# Fitting a helical minibinder to CyaY

How can a small helical protein cover a surface where nonpolar side chains lie among amides, charges and exposed backbone? Burying hydrocarbon is generally favorable, but a polar group that loses its water needs another partner. This is the problem posed by a largely β-sheet site on the iron donor protein CyaY from Burkholderiales.

Target sequence: MAHSDSPAQRLTLNDLDYHQRTHAILAAVEKHLDRWLEEDVVDIDSQRNGGLLELKLPGGSAIILNTQPPLQELWLACRAGGYHFACMADAAHPQGQWRDTKTGALFTEVLAQALSDQAGMALTLDLPQ

Starting binder, 63 residues: MFEDFFKKLNKKKKEELEQALEQYEIIKRILMEMAENGDEDDFEPVLKALEESFEEAVEKLLQ

Predicted complex (target, then binder):
Amino acid sequence: MAHSDSPAQRLTLNDLDYHQRTHAILAAVEKHLDRWLEEDVVDIDSQRNGGLLELKLPGGSAIILNTQPPLQELWLACRAGGYHFACMADAAHPQGQWRDTKTGALFTEVLAQALSDQAGMALTLDLPQ
Amino acid sequence: MFEDFFKKLNKKKKEELEQALEQYEIIKRILMEMAENGDEDDFEPVLKALEESFEEAVEKLLQ
Repeated sequence: MAHSDSPAQRLTLNDLDYHQRTHAILAAVEKHLDRWLEEDVVDIDSQRNGGLLELKLPGGSAIILNTQPPLQELWLACRAGGYHFACMADAAHPQGQWRDTKTGALFTEVLAQALSDQAGMALTLDLPQ
Repeated sequence: MFEDFFKKLNKKKKEELEQALEQYEIIKRILMEMAENGDEDDFEPVLKALEESFEEAVEKLLQ
């Protein structure tokens, strides 16, 4: 049984804030990919169309990120499965963090694991929320 | 399959489902194009995940 004083709550964001936060996340992912390519770490191609970000990994596998405005969610599809994230606030993060709606796992951590698995090397991310 | 379903929804839910369906079709087309140029074993699990995610989205929007 959890003994937290402030259990996480799903936030309802206004449409502009939802858009700005999710698109900032996608842009930050793109920056990581560009840096990794520039530094000869790994070559992951990407293509962006609004709230959709497609990643093509070495070896030919894919990772798909997309926004879902009607649900206020951020989605990830990868070799391991499909994941849905919502903005969840607690006392430590009153602005919210993007967490898996089923498990509570952080988006940043789930995406880093998917990238690492499909790239065959350890990769880490630092993303806005 | 979804056309009959749309006939029974109020306008707001219909628009939300149409947006989700449009996004699903775009992503599906992208994955199919990638699979044509690559190894299907690398793309089939992602396509399955996409299909399951879309079914879940339909369920959530109908609540």

All structures and binding outcomes here come from computed models of the complex, not from measurement. Each design modifies the incumbent, the best binder so far, and every replacement is in the binder.

## Design 1: E16D, M34Y

What follows from a shorter acid and a new aromatic ring in helix 2?

Prediction: Binding is essentially unchanged in the model, and the starting binder stays. Y34 keeps methionine's contacts with target K56 and A62 and adds a hydrogen bond to target E54, while D16 still meets target P70. The extra bond brings no evident net gain.

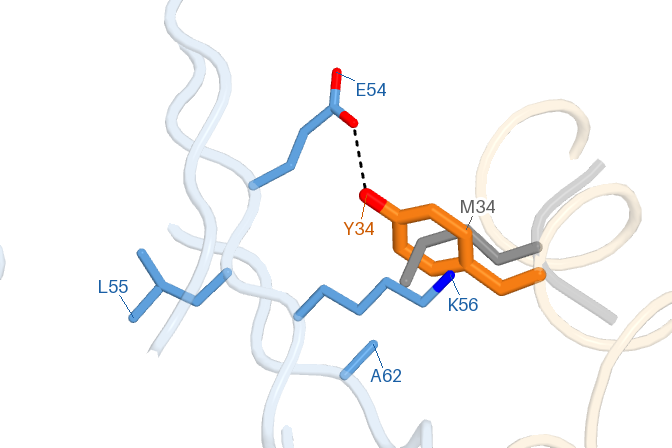
M34Y, with the old side chain gray, the new one orange, and target E54, K56 and A62 blue. Only one of the repeated predictions is pictured each time, with dashes for its possible hydrogen bonds; only those that persist from model to model count as bonds in the text.

## Design 2: L31I, A49E, L61F

How does the binder respond to a new charge and two reshaped nonpolar side chains?

Prediction: Predicted binding is reduced, so the incumbent stands. Originally, L31 touches target I64, A49 target G81, and L61 target P70 and L71. The variant cannot be placed reliably, leaving no new contacts to explain the decline.

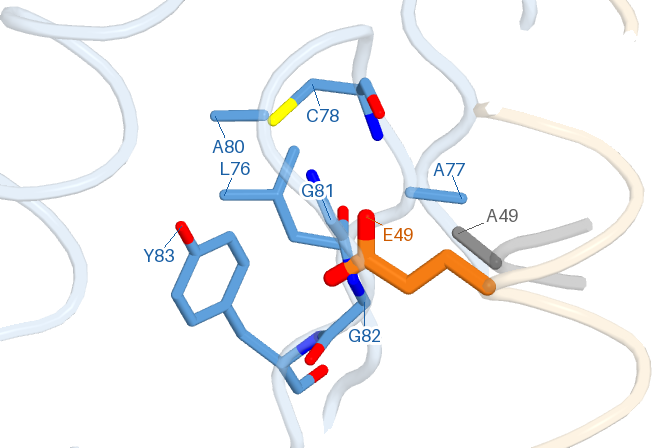
A49E overlaid on the earlier pose, near target A77, G81 and G82.

## Design 3: D4E, A20I, F43Y

What happens when one side chain grows in each helix?

Prediction: Predicted affinity is much higher, and this becomes the incumbent. Where A20 only grazes target Q68, I20 rests against target P70. Y43 retains the contact with target A62 and hydrogen-bonds to the backbone of target G60. Binder F54 also gains contact with target W75. Position 4 has no lasting partner, so the other two replacements are likelier contributors, though neither is isolated.

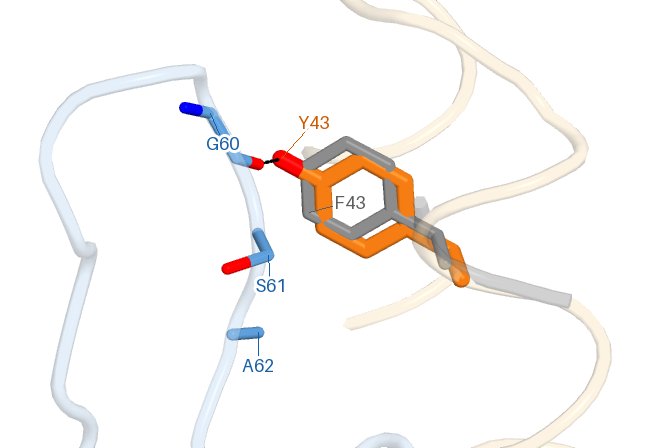
F43Y beside target G60, S61 and A62.

## Design 4: E16L, E56Q, A57I

What comes of removing two charges and enlarging an alanine?

Prediction: The calculation strongly disfavors this set, which is dropped. Q56 loses glutamate's salt bridge to target K102, and L16 stays on target P70. I57 reaches target L71 as well as W75. Lost charge pairing or crowding at position 57 may outweigh the added packing.

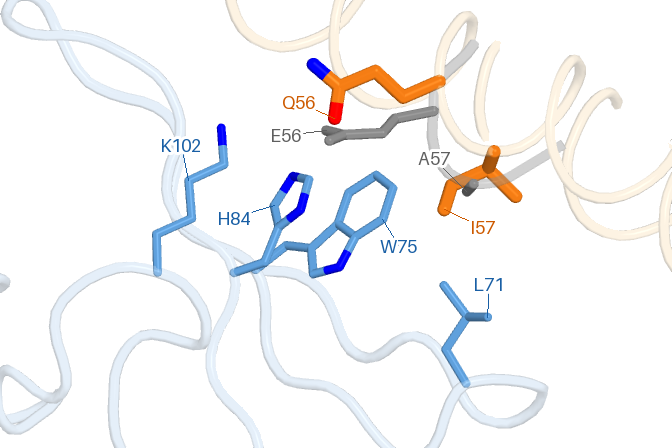
A57I and E56Q with target L71, W75, H84 and K102.

## Design 5: E40R, D42E, A49F

How does helix 3 fare with a reversed charge, a longer acid and a phenyl ring?

Prediction: Predicted binding is improved, and all three replacements are kept. A49 meets only target G81, whereas F49 spreads across target G82, Y83 and H84, plausibly because glycine leaves room for a flat ring. Position 42 moves from target S61 to R79, and position 40 still lacks a steady contact. The binder shifts and Y43 loses its contacts with target G60 and A62, so that hydrogen bond appears dispensable.

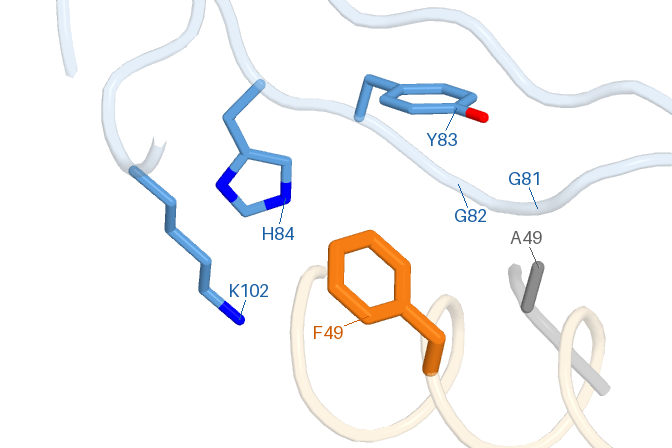
A49F alongside target G81, G82, Y83 and H84.

## Design 6: M34L, F49V, E56W

What is the effect of two branched side chains and a tryptophan?

Prediction: This design is far inferior by the score and is set aside. V49 only brushes target G82, giving up the ring's broad coverage, and L34 loses methionine's contacts with target S61 and A62. W56 meets target L71 just as glutamate does. Lost packing is a reasonable explanation.

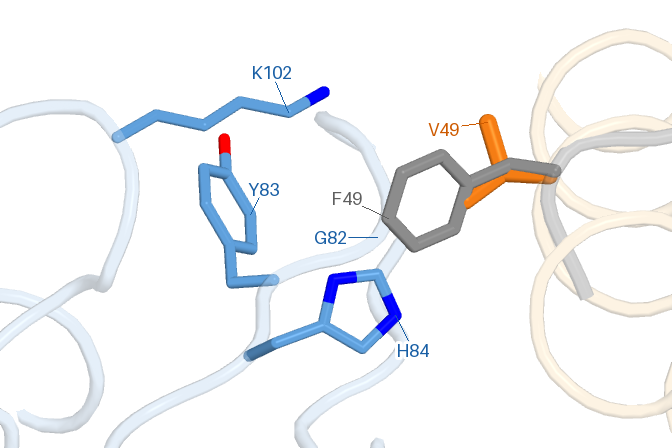
F49V near target G82, Y83 and H84.

## Design 7: Q23E, F49Y, F54M

What if an amide becomes an acid while two phenylalanines are replaced?

Prediction: These replacements are predicted to weaken binding greatly, and the incumbent remains. Q23 hydrogen-bonds to target N66, Q68 and the T67 backbone, but E23 hardly engages them, perhaps because a carboxylate lacks the amide's donor hydrogens. Y49 lies on target G81 and G82, away from Y83 and H84, and M54 retains little of the contact with target W75.

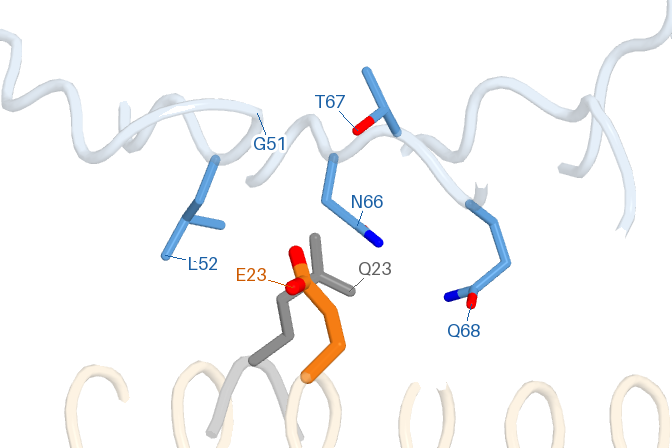
Q23E among target L52, N66, T67 and Q68.

## Design 8: I27Q, I30K, F49W

How do two polar side chains and a larger ring compare with the incumbent's residues?

Prediction: Computed affinity is much lower, so none is retained. Q27 hydrogen-bonds to target N66, K30 forms a salt bridge with target E54, and W49 bonds to the backbone of target G82. However, both isoleucine contacts with target I64 disappear, as does Q23's bond to target T67. The new polar pairs may not repay the lost nonpolar burial.

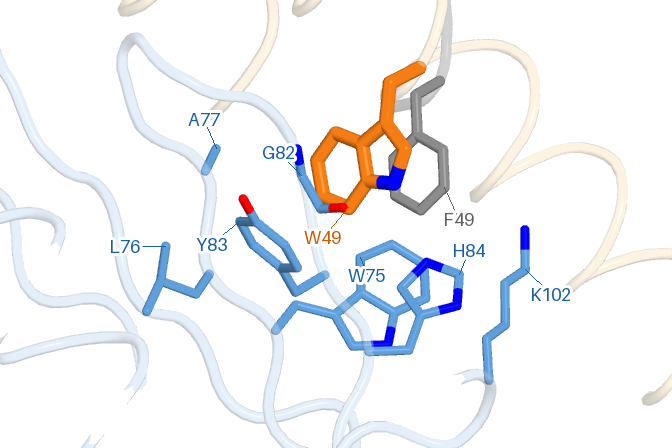
F49W with target W75, A77, G82, Y83 and H84.

## Design 9: M34Q, L50M

What results when methionine leaves one position and appears at another?

Prediction: The pair is favored by the calculation and gives the new incumbent. Q34 preserves packing against target S61 and A62 while hydrogen-bonding to the backbone of target G60. Unlike L50, which has no steady partner, the flexible M50 reaches target W75 and A77. Binder E22 also gains a bond to target N49. Either replacement could be responsible.

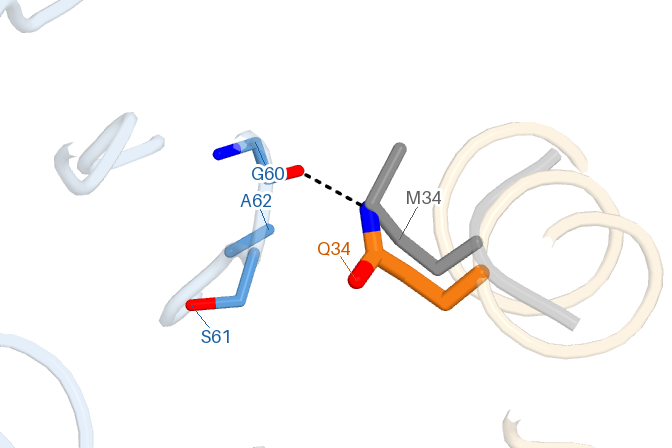
M34Q next to target G60, S61 and A62.

## Design 10: Q23N, I30V, Q34I

What does helix 2 make of two shorter side chains and an isoleucine?

Prediction: Modelled binding is sharply reduced, and the incumbent holds. N23 touches target L52 but makes none of glutamine's hydrogen bonds, suggesting that the amide needs its full reach. I34 gives up the bond to target G60, while V30 keeps isoleucine's partners.

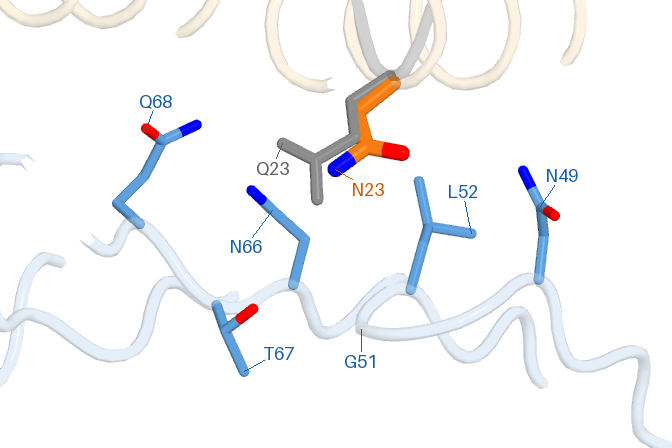
Q23N beside target L52, N66, T67 and Q68.

## Design 11: F49A, L61M

What happens when alanine returns to position 49 alongside a new methionine?

Prediction: The design is inferior by the score and is not kept. A49 meets only target G81 in place of the ring's wider patch, and M61 loses leucine's contact with target P70. The binder also shifts, breaking the salt bridge from its K12 to target D15, so the cost may be distributed.

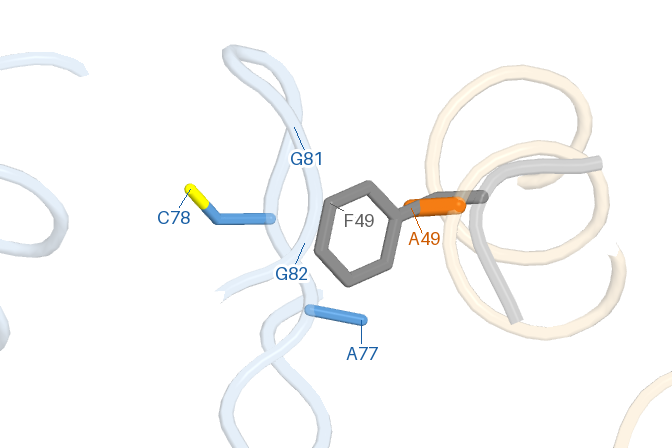
F49A near target G81 and G82, with the old binder overlaid on the new pose.

## Design 12: V46A, F49I, A57E

How does helix 3 respond to two smaller side chains and an added acid?

Prediction: Expected affinity is far lower, and the incumbent continues. No dependable pose emerges. In the incumbent, V46 and F49 cover target A77 and G81 through H84, while A57 sits against target Q68 and W75. Reduced packing or a buried charge could be costly, but both are conjectures.

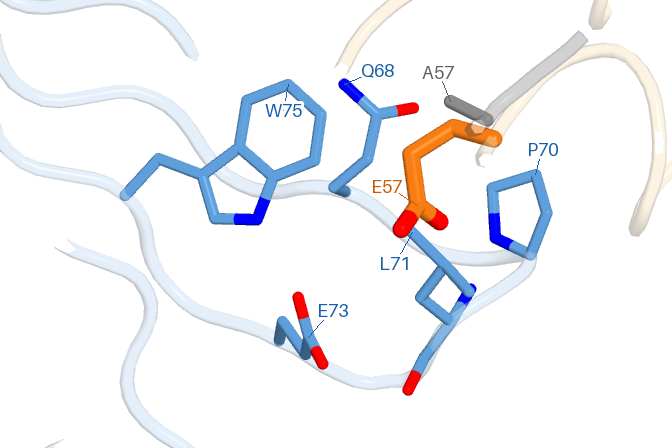
A57E overlaid on the earlier pose, near target Q68, E73 and W75.

## Design 13: V46Y, M50N, S53V

What follows from redistributing bulk and polarity along helix 3?

Prediction: This combination is heavily disfavored by the calculation and is discarded. Its placement is uncertain, so only the old contacts offer clues. V46 and M50 share target A77, and M50 also covers target W75. S53 makes a hydrogen bond to target H84 that a valine side chain cannot supply.

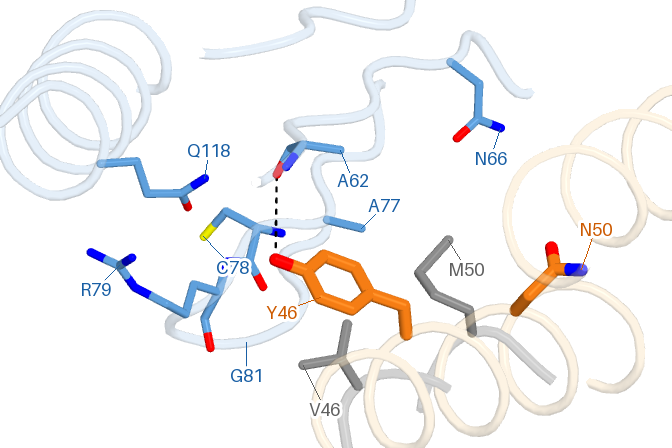
V46Y and M50N with target N66, A77, C78 and G81.

## Design 14: Q34A, A57G

What is the effect of trimming a side chain on each contacting helix?

Prediction: Computed binding is about unchanged, leaving the incumbent in place. A34 lacks the bond to target G60, and G57 only skims target W75. The binder repositions, losing some contacts but bringing its E16 and Q19 onto target P70, which may compensate. Glutamine at position 34 thus seems optional.

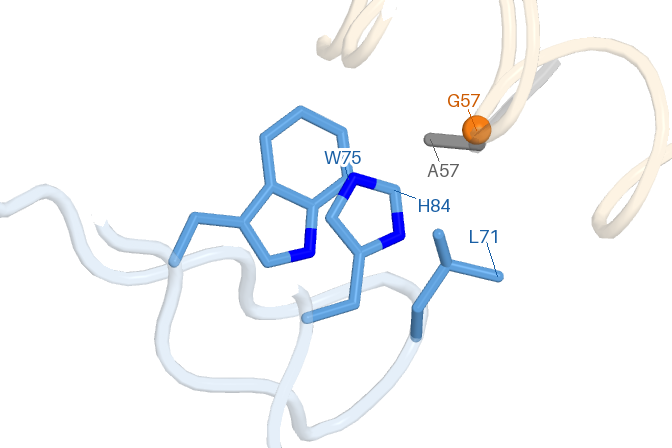
A57G near target L71, W75 and H84, with the old binder overlaid on the new pose.

## Design 15: K12E, I20H, I26N

What if a charge reverses and two isoleucines turn polar?

Prediction: Predicted affinity is much lower, and the incumbent is retained. E12 loses lysine's salt bridge to target D15. H20 trades packing on target P70 for a hydrogen bond to target Q68, and N26 keeps target L52 but loses N49. Both charge mismatch and poorer nonpolar coverage may contribute.

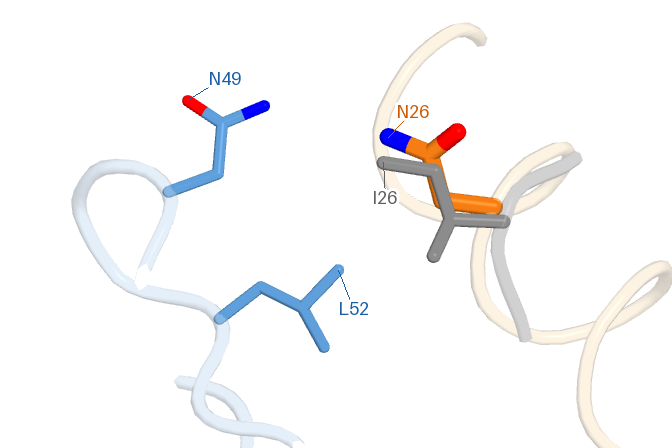
I26N beside target N49 and L52.

## Design 16: I27T, I30H

How do a hydroxyl and an imidazole serve in the middle of helix 2?

Prediction: The pair is predicted to weaken binding substantially and is not adopted. T27 hydrogen-bonds to target N66 and H30 to target E54, but neither keeps the isoleucines' contact with target I64, and the binder moves. As in design 8, polar bonds appear to be a poor exchange for this packing.

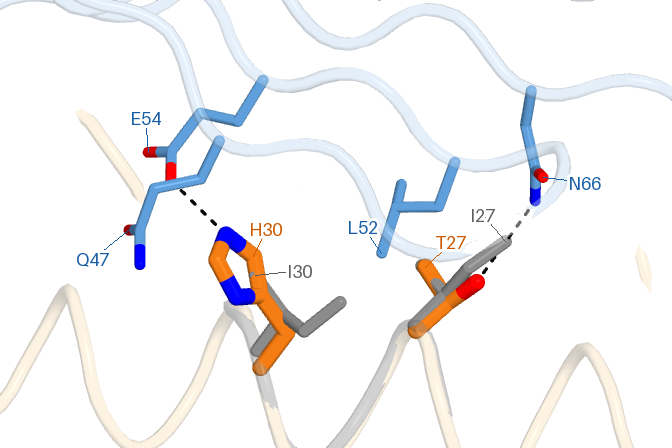
I30H and I27T near target Q47, L52, E54 and N66, with the old binder overlaid on the new pose.

## What the target asks of a binder

Design 9 is the best overall, with predicted binding greatly improved over the start. It carries D4E, A20I, M34Q, E40R, D42E, F43Y, A49F and L50M.

Final sequence: MFEEFFKKLNKKKKEELEQILEQYEIIKRILMEQAENGDRDEYEPVLKFMEESFEEAVEKLLQ

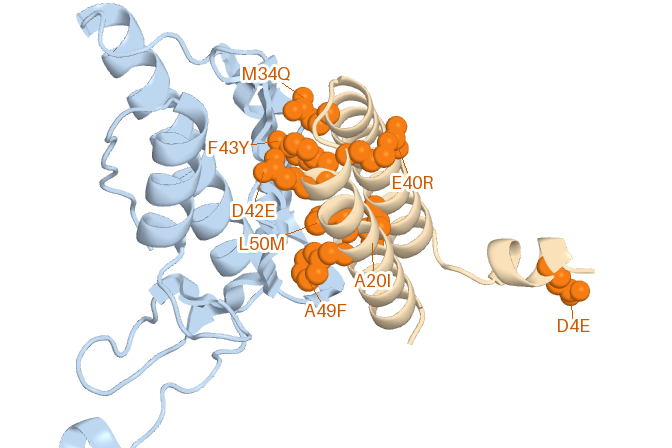
The final complex, with the target pale blue, the binder pale orange and side chains that differ from the start as orange spheres.

Because replacements come in groups, single-position preferences are inferences. On helix 2, the predictions favor nonpolar side chains: I20 against target P70, and I26, I27 and I30 over the patch formed by target L52 and I64. Among them, Q23 supplies an amide long enough to bond with target N66, T67 and Q68. Binder K12 complements target D15, while position 34 shows no simple preference.

On helix 3, the predictions favor phenylalanine at 49 over target G82, Y83 and H84, with V46, M50 and F54 covering the region of target A77 and W75. Small residues suit positions 53 and 57, with S53 bonding to target H84.

The calculations argue against shortening or charging binder Q23, replacing F49, enlarging A57, or giving up the nonpolar packing of I27 and I30 to gain polar contacts.